The target is a DUF4258 domain-containing protein from a Gammaproteobacteria bacterium.

Target sequence: MRLTVHARRRMHQRKVTLREVLNVLRRGAFEEAPAPSLKPPGHWTARLADRTGVAVVIGFDPEGRPIVLDVVTVMRGR

Starting antibody Fv, numbered sequentially along its heavy (H:) and light (L:) chains: VH: QVQLQQSGAELMKPGASVKISCKATGYTLTDYDMEWVKQRPGHGLEWIGEINPSRGILNYNEKFKGKATFTADTSSNTAYMQLSSLTSEDSAVYYCARLDNYAGELIDYWGQGTSVTVSS VL: DIKMTQSPSSMYASLGERVTITCKASQDIYKYLSWFQQKPGKSPKTLIYRASNLADGVPSRFSGSGSGQDYSLTISSLEYEDMGIYYCLQNDDIPYTFGSGTKLEIK

Here is the predicted structure of the unmutated complex.
């Protein structure tokens, strides 16, 4: 798992901890199922959320060896 | 259907304080962030800051710390900004605007603006 | 603070003309850039968000592009109702910052 520069900024601005991000990745449900992205080609994106109201957008290469999750941004849910 | 209705124009004396309201209709205030923006002729648009009403998370532009204070009243579905120690530099139109961070950081609705005039 | 350099500050264009307005950020803003239109006496209206996404109800003649530090708004065929002032905004890092505006007038 890697954090983008933007994701780190949103974590600070929205008071989301690394532990909260990891919990969403482990135990969260998809709000948006994984789908192909055009940028970069061959990458997929998804959105996961947990019941605490934290949501995380990830990007990844499904053919990666290993598969690495990029955390693109974080949100406080509704 | 979604609307942000701001309080009316204010004519104020130097040193006073003013509280601008932003009433949300058509959605629940705590589901979105609220942005506050200043517009003064010759100075363009300035971001004052934002409030997340559900968690009480505040982010102020450092330039406006001590000047602006954000609050929200969930029972009336209304956000507020208070400006303190008014000077002529505070004469401007002030907007509230809704931010949808789920929609890719979309500012989708703006209030109509509140004009504040501080007499010299 | 991230500085947004918007150009031109004003311009005249003819009906049907292709119009391009640019914003340059002082650092990478990861496409967290919006475009707004403001008509006299009105509040701003969002045209584009996240660099290239058209906001609901905005005519398809408007488009946005860019990445990194360099962004543009294009009107493919100018219409009379497009007159007004255009602003960009970065909302990647606080404080969020606006460009200085572009006044668009029709000859």
């Amino acid at each position: 798992m890697r954090l983008t520069v933007h994701a780190r900024r949103r974590m600070h601005q929205r008071k989301v901890t690394l532990r909260e991000v990891l919990n969403v990745l482990r135990r969260g449900a998809f709000e948006e199922a994984p789908a192909p992205s055009l940028k970069p080609p061959g990458h997929w994106t998804a959105r996961l959320a947990d019941r605490t109201g934290v949501a995380v957008v990830i990007g990844f290469d499904p053919e990666g060896r290993p598969i690495v999750l990029d955390v693109v941004t974080v949100m406080r849910g509704r | 259907q979604v609307q942000l209705q701001q309080s009316g124009a204010e004519l104020m004396k130097p040193g006073a304080s003013v509280k601008i309201s932003c009433k949300a209709t058509g959605y629940t205030l705590t589901d979105y962030d609220m942005e506050w923006v200043k517009q003064r002729p010759g100075h363009g648009l300035e971001w004052i800051g934002e409030i997340n009403p559900s968690r009480g998370i505040l982010n102020y532009n450092e330039k406006f710390k001590g000047k602006a204070t954000f609050t929200a009243d969930t029972s009336s579905n209304t956000a507020y900004m208070q400006l303190s120690s008014l000077t002529s530099e505070d004469s401007a139109v002030y907007y509230c605007a809704r931010l949808d961070n789920y929609a890719g950081e979309l500012i989708d609705y703006w209030g109509q603006g509140t004009s504040v005039t501080v007499s010299s | 603070d991230i500085k947004m350099t918007q150009s031109p500050s004003s311009m005249y264009a003819s009906l049907g003309e292709r119009v391009t307005i640019t914003c340059k950020a002082s650092q990478d803003i990861y496409k967290y850039l919006s475009w707004f239109q403001q008509k006299p006496g009105k509040s701003p209206k969002t045209l584009i968000y996240r660099a290239s996404n058209l906001a609901d109800g905005v005519p398809s003649r408007f488009s946005g592009s860019g990445s990194g530090q360099d962004y543009s708004l294009t009107i493919s065929s100018l219409e009379y109702e497009d007159m007004g002032i255009y602003y960009c905004l970065q909302n990647d890092d606080i404080p969020y910052t606006f460009g200085s505006g572009t006044k668009l007038e029709i000859k």

Nothing here was measured experimentally; all structures and binding effects are computational predictions.

## Round 1

H:D33G + H:N52D + H:E105L gives a far poorer predicted binder than the starting design, which remains the reference. H:Glu105, in CDR-H3, forms salt bridges with target Arg10 and Arg14, whereas H:Asp33 and H:Asn52 only graze target Arg14 and Arg76, respectively. The variant cannot be placed reliably. Leucine cannot pair with an arginine's charge, making that edit the likeliest culprit, though it is not isolated here.

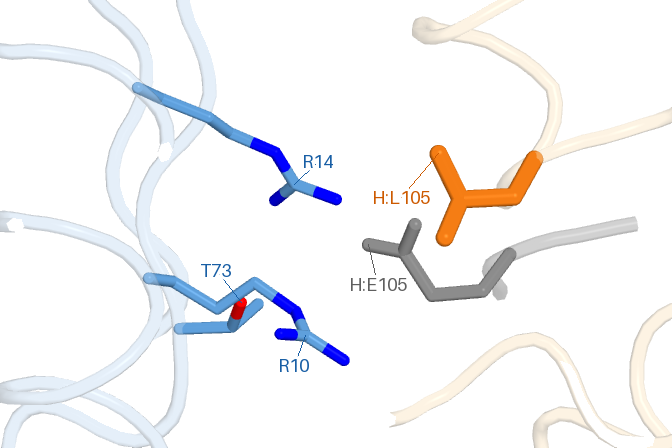
H:E105L beside target Arg10, Arg14 and Thr73, with the old side chain gray, the new one orange and target residues blue. Each close-up shows one of several predicted models, with close polar atoms joined by dashes; only those that persist from model to model count as bonds in the text.

## Round 2

With L:K31W, predicted binding is stronger. The original CDR-L1 lysine puts a positive charge close to target Lys39, while tryptophan rests against Lys39 and Pro40. L:Arg50 also gains a backbone hydrogen bond to Lys39, despite their like charges. Trading repulsion for packing plausibly explains the gain, and this design becomes the reference.

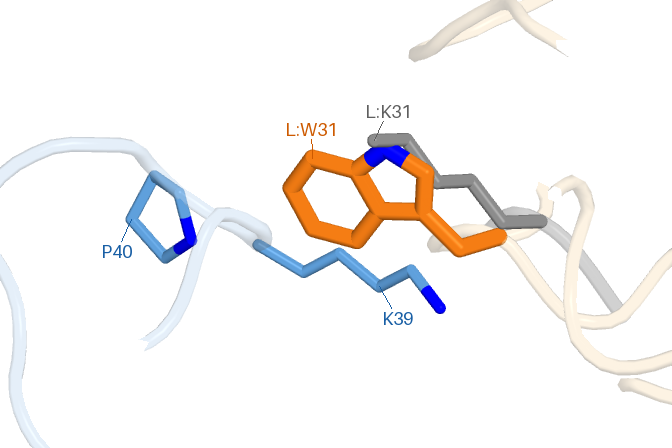
L:K31W with target Lys39 and Pro40.

## Round 3

L:D92E leaves predicted binding about the same, so the reference keeps aspartate. At this CDR-L3 position, either acid makes a salt bridge with target Arg9, a hydrogen bond to His6 and a backbone hydrogen bond to Arg10. The variant adds contacts with His6 and Gln13 and a hydrogen bond from L:Gln27 to Arg9, but H:Glu105 stops packing against Arg10. The site seems to accept either length of acid.

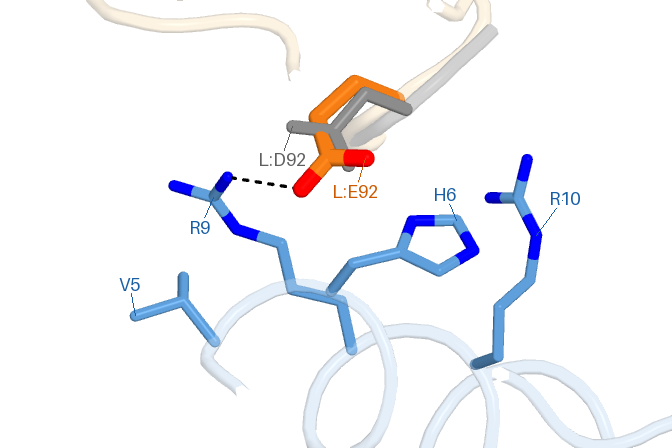
L:D92E with target Val5, His6, Arg9 and Arg10.

## Round 4

Predicted binding is much weaker after L:Y32S. In the reference, this CDR-L1 tyrosine both lies against target His6 and hydrogen bonds to it. With serine, no dependable binding mode emerges. Serine keeps a hydroxyl, but probably lacks the reach and surface that the ring supplies.

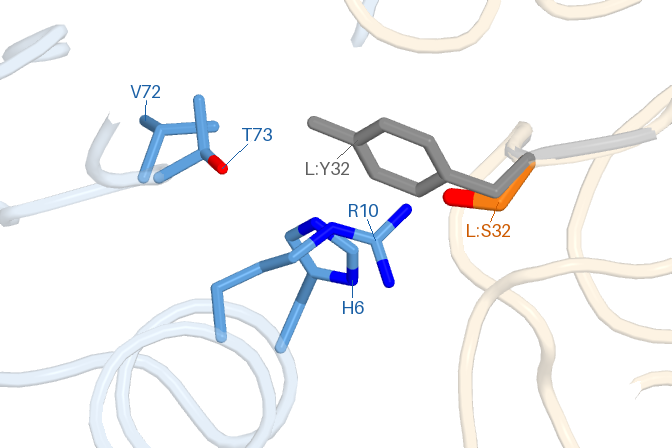
L:Y32S overlaid on the reference pose, near target His6, Arg10, Val72 and Thr73.

## Round 5

H:E105Q makes a far poorer predicted binder. Glutamine is nearly the same shape as glutamate and can still hydrogen bond, but it cannot form the salt bridges to target Arg10 and Arg14, and the variant's placement is uncertain. This points to the negative charge itself, consistent with the leucine in round 1.

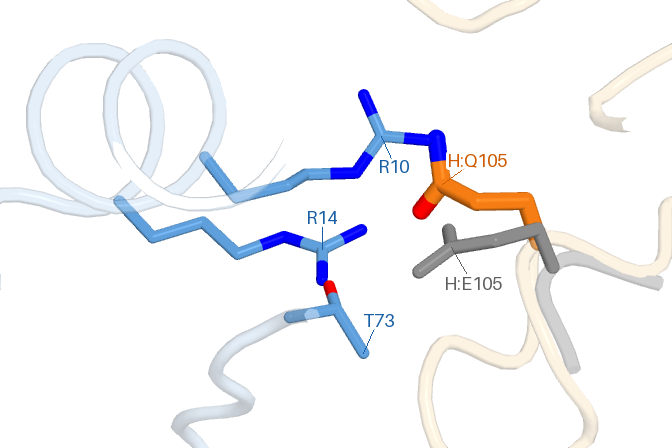
H:E105Q overlaid on the reference pose, near target Arg10, Arg14 and Thr73.

## Round 6

L:D92P sharply weakens predicted binding. The aspartate engages target His6, Arg9 and Arg10, whereas the proline variant yields no trustworthy complex. Proline removes the acid that round 3 preserved and also constrains a backbone that hydrogen bonds to the target. Either effect could be responsible.

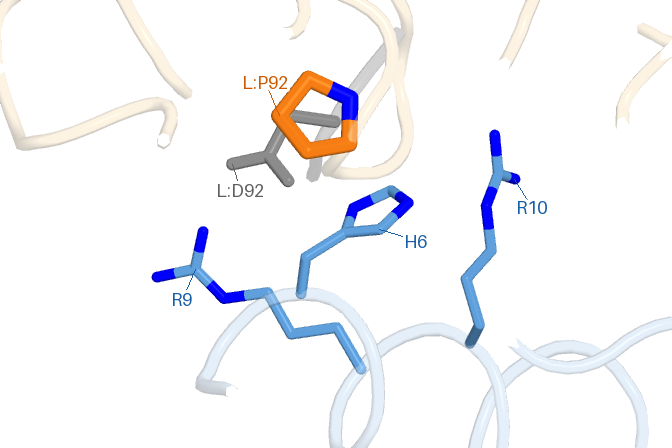
L:D92P with target His6, Arg9 and Arg10.

## Round 7

The H:Y102S variant is a poorer predicted binder. Serine retains this CDR-H3 position's backbone hydrogen bond to target Arg47, but gives up the tyrosine's packing against Arg47, Ala55, Met75 and Arg78. Target Arg14 also changes partners, gaining salt bridges with H:Asp33 and H:Glu50 while losing packing from H:Ile57 and H:Asn101. The new charge pairs apparently do not make up for the lost surface.

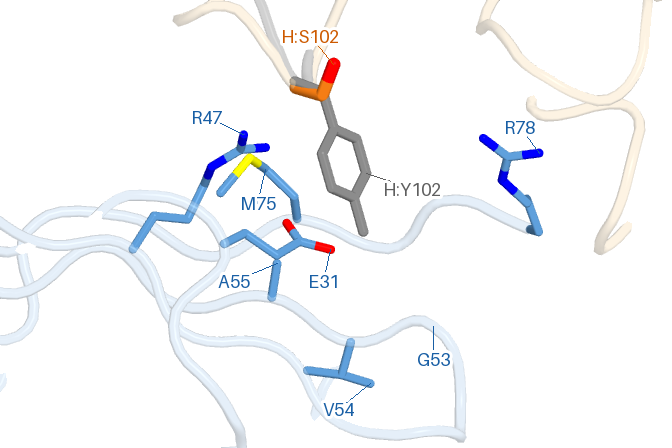
H:Y102S with target Glu31, Arg47, Ala55, Met75 and Arg78.

## Round 8

For H:Y102G + L:D93Y + L:Y96D, predicted binding is far weaker. The edits remove the ring at H:102, the L:Asp93 salt bridge to target Arg9, and the L:Tyr96 side chain that hydrogen bonds to Arg10 and Gln13. With the new arrangement unresolved, the blame cannot be divided among them.

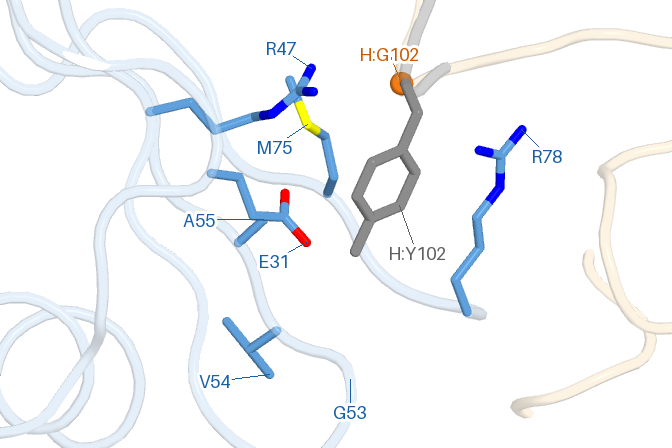
H:Y102G overlaid on the reference pose, near target Arg47, Ala55, Met75 and Arg78.

## Round 9

H:D31Y + H:N101T + H:Y102K produces a better predicted binder and becomes the reference. H:Lys102 keeps the backbone hydrogen bond to target Arg47, still packs against Arg47 and Met75, and adds a salt bridge with target Glu31. Unlike serine, lysine has a long hydrocarbon stem that may partly stand in for the ring.

In CDR-H1, H:Tyr31 leans on target Arg78, which the aspartate hardly reached, although Arg78 loses its packing with H:Tyr32 and its salt bridge with H:Asp100. H:Thr101 sits against target Arg14 as asparagine did. The gain belongs to the combination, since none of these edits is tested alone.

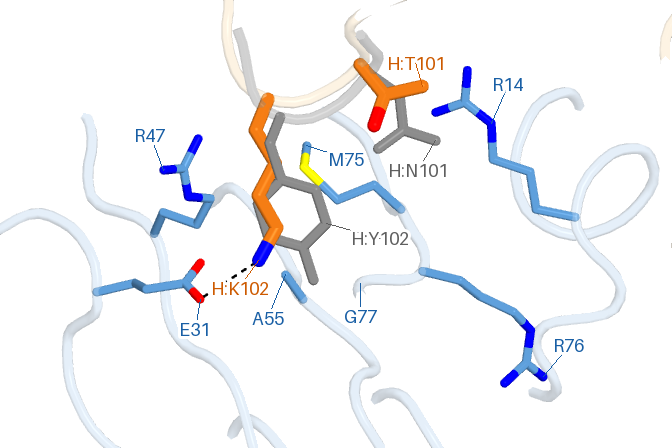
H:Y102K and H:N101T with target Arg14, Glu31, Arg47 and Met75.

## Round 10

Predicted binding falls steeply with H:R55F. This CDR-H2 arginine lies near the like charge of target Arg76, but it also packs against that residue and hydrogen bonds to the backbone of Thr52. Phenylalanine cannot make that bond, which may be why no convincing pose appears. Compared with the lysine replaced in round 2, this arginine has useful contacts to lose.

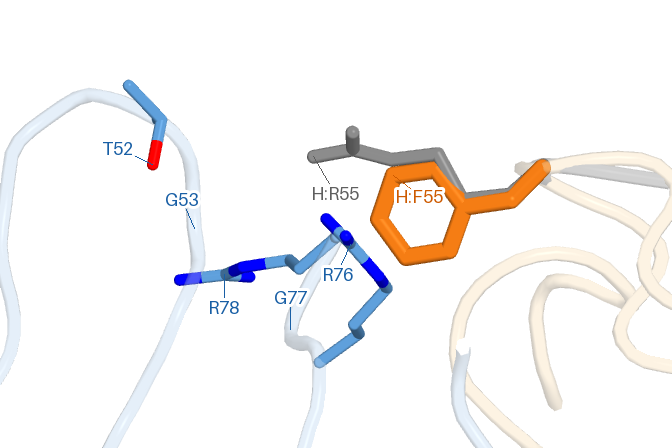
H:R55F overlaid on the reference pose, near target Thr52, Gly53 and Arg76.

## Round 11

H:T101G + L:D92Y + L:I94E is a much poorer predicted binder. It replaces the threonine lying against target Arg14, the acid paired with Arg9 and the isoleucine resting on Gln13. No new contacts can be assigned with confidence. Adding an acid at L:94 does not rescue the set, even beside an arginine-rich helix.

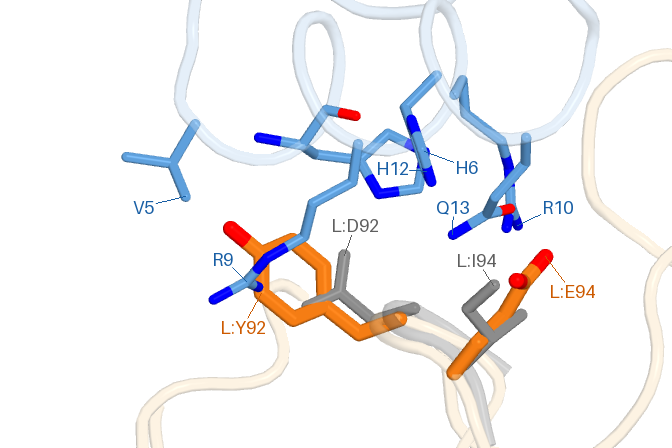
L:D92Y and L:I94E overlaid on the reference pose, near target His6, Arg9, Arg10 and Gln13.

## Round 12

After L:W31E + L:R50Y + L:D92S, predicted binding is far weaker. L:Glu31 does form a salt bridge with target Lys39, but L:Tyr50 loses the arginine's backbone hydrogen bond to it and makes no lasting contact. L:Ser92 keeps the aspartate's hydrogen bonds, yet holds target Arg9 by a hydrogen bond in place of a salt bridge and packing.

The hydrogen bonds from L:Tyr32 to target His6 and from L:Ser52 to Lys39 also disappear. Together, these losses seem to outweigh an attractive new charge pair.

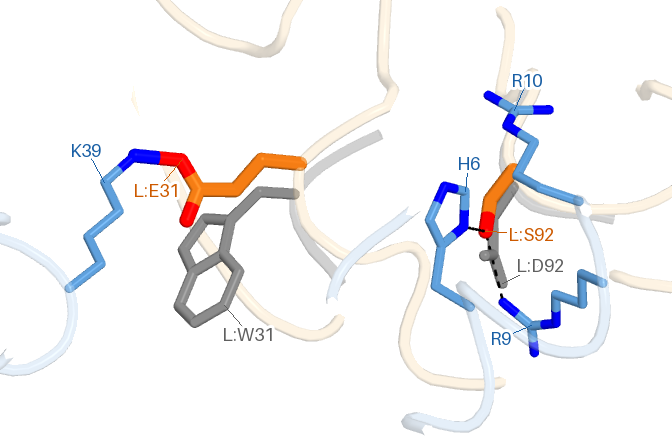
L:D92S and L:W31E with target His6, Arg9, Arg10 and Lys39.

## Round 13

L:Y32S, now made on the round 9 reference, again gives a far poorer predicted binder. Without the tyrosine that packs and hydrogen bonds at target His6, the pose is once more uncertain. The heavy-chain edits evidently cannot compensate.

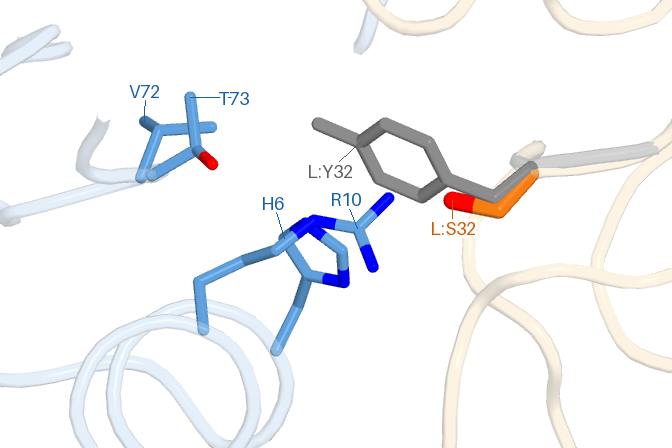
L:Y32S overlaid on the reference pose, near target His6, Arg10, Val72 and Thr73.

## Round 14

L:Y32T + L:D92Q + L:D93Y leads to much weaker predicted binding. The set takes away the ring beside target His6 and the neighboring acids that pair with Arg9, leaving no reliable model of the complex. This agrees with the earlier losses at L:32 and L:92, but says little about L:93 alone.

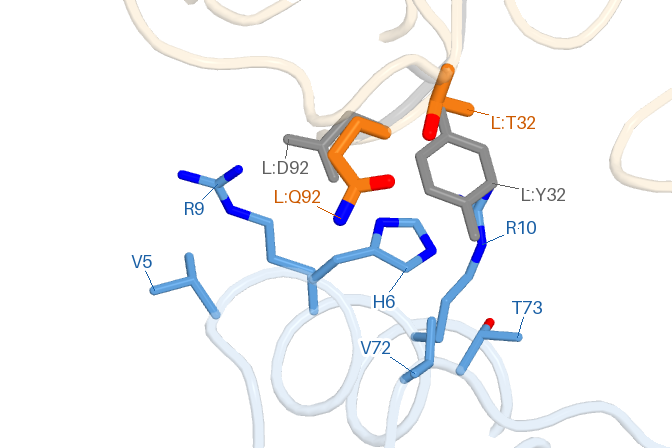
L:D92Q and L:Y32T overlaid on the reference pose, near target His6, Arg9 and Arg10.

## Round 15

Predicted binding is essentially unchanged by L:W31F, and tryptophan stays in the reference. Phenylalanine lies against target Lys39 as tryptophan does. The benefit in round 2 therefore probably comes from having an uncharged packing surface, with no special need for the indole.

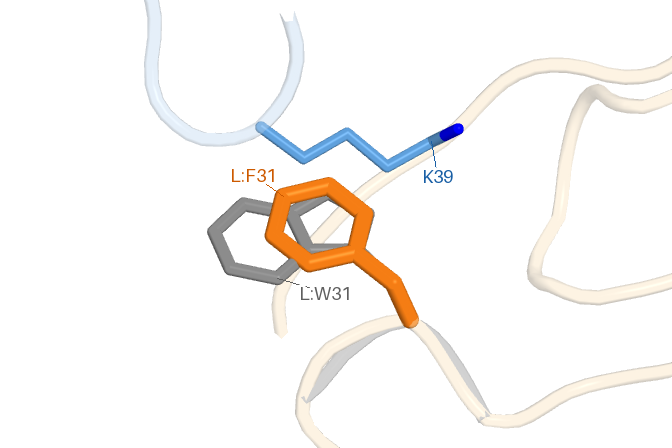
L:W31F with target Lys39.

## Round 16

H:I57W + L:D92L + L:I94N yields a far poorer predicted binder. In the reference, H:Ile57 of CDR-H2 contacts target Lys15, L:Asp92 pairs with Arg9 and L:Ile94 contacts Gln13. The variant's position is too uncertain to interpret. Losing the acid is a recurring suspect, though the bulkier tryptophan or the polar asparagine could contribute.

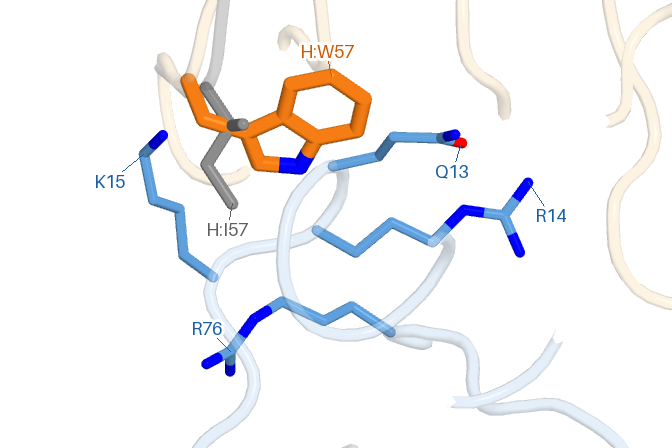
H:I57W overlaid on the reference pose, near target Gln13, Arg14, Lys15 and Arg76.

## Round 17

H:G104D strengthens predicted binding and is carried into the reference. Neither glycine nor aspartate at this CDR-H3 position touches the target consistently, so the contacts do not explain the gain. Extra negative charge facing a basic surface, or a less flexible loop, are only possibilities.

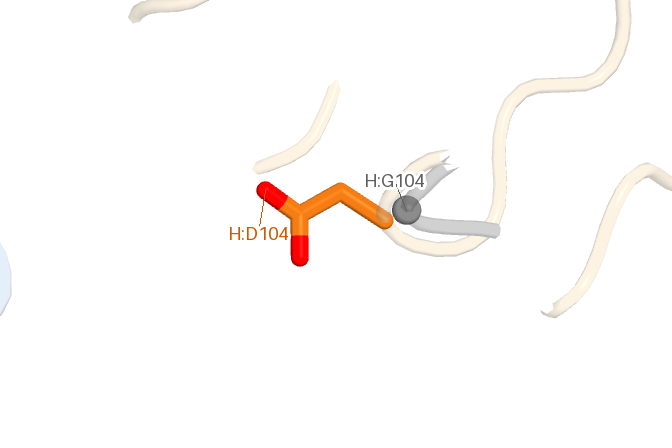
H:G104D, with no target residue close enough to be drawn.

## Round 18

With H:L99F, the design is a poorer predicted binder. This CDR-H3 leucine only brushes target Arg14, and phenylalanine just brushes Arg10 and Arg14. Elsewhere, H:Glu105 loses its packing on Arg10, while target Gln13 loses packing from H:Asn59 and a backbone hydrogen bond from L:Asp92. The larger ring may unsettle its neighbors while adding little itself.

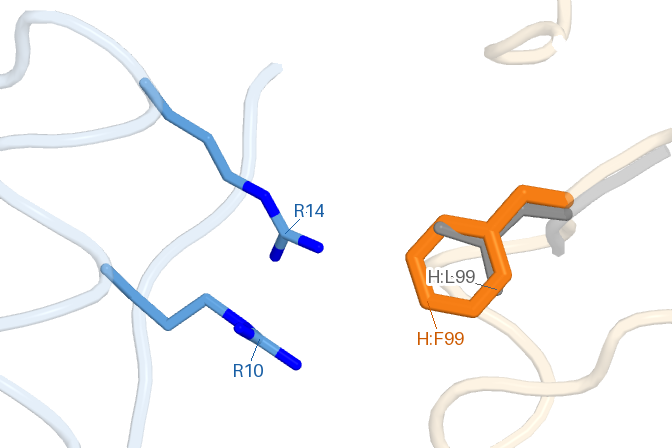
H:L99F with target Arg10 and Arg14.

## The final design and what the target favors

The best design is the round 17 reference, a far better predicted binder than the start, with a confidently modelled interface. It carries H:D31Y + H:N101T + H:Y102K + H:G104D + L:K31W.

Final sequence: VH: QVQLQQSGAELMKPGASVKISCKATGYTLTYYDMEWVKQRPGHGLEWIGEINPSRGILNYNEKFKGKATFTADTSSNTAYMQLSSLTSEDSAVYYCARLDTKADELIDYWGQGTSVTVSS VL: DIKMTQSPSSMYASLGERVTITCKASQDIYWYLSWFQQKPGKSPKTLIYRASNLADGVPSRFSGSGSGQDYSLTISSLEYEDMGIYYCLQNDDIPYTFGSGTKLEIK

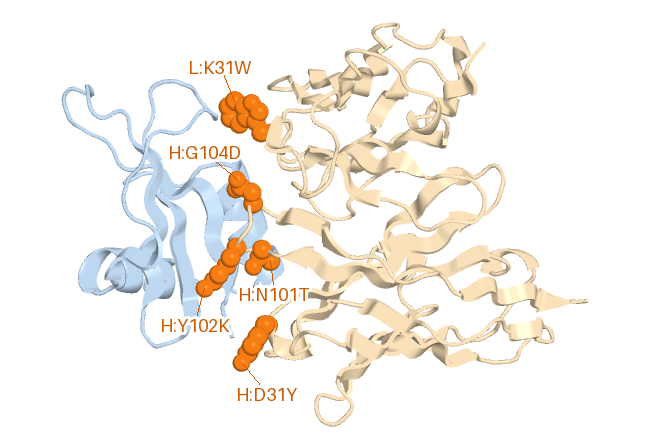
The whole final complex, with the target pale blue, the binder pale orange and side chains that differ from the start as orange spheres.

The predictions favor acids placed against the target's arginine-rich helix: glutamate at H:105 for Arg10 and Arg14, and aspartate or glutamate at L:92 for Arg9 and His6. They also favor tyrosine at L:32 against target His6, and arginine at H:55 reaching the backbone of target Thr52. L:Asp93, L:Ile94 and L:Tyr96 contact the helix too, though their individual importance is untested.

Around that core, the modelled interface prefers tryptophan or phenylalanine at L:31 beside target Lys39, and a side chain at H:102 long enough to pack against target Arg47 and Met75. Lysine there also reaches target Glu31, and is favored in combination with H:Tyr31 and H:Thr101. Aspartate at H:104 helps without a steady contact.

The predictions argue against neutralizing H:Glu105, putting proline at L:92, shrinking L:32 or H:102 to serine, and placing phenylalanine at H:55 or H:99. Every variant lacking an acid at L:92 is a much poorer predicted binder, although most carry other edits as well. Adding a salt bridge or removing a like charge does not ensure stronger predicted binding, so weigh either against the packing and hydrogen bonds it would cost.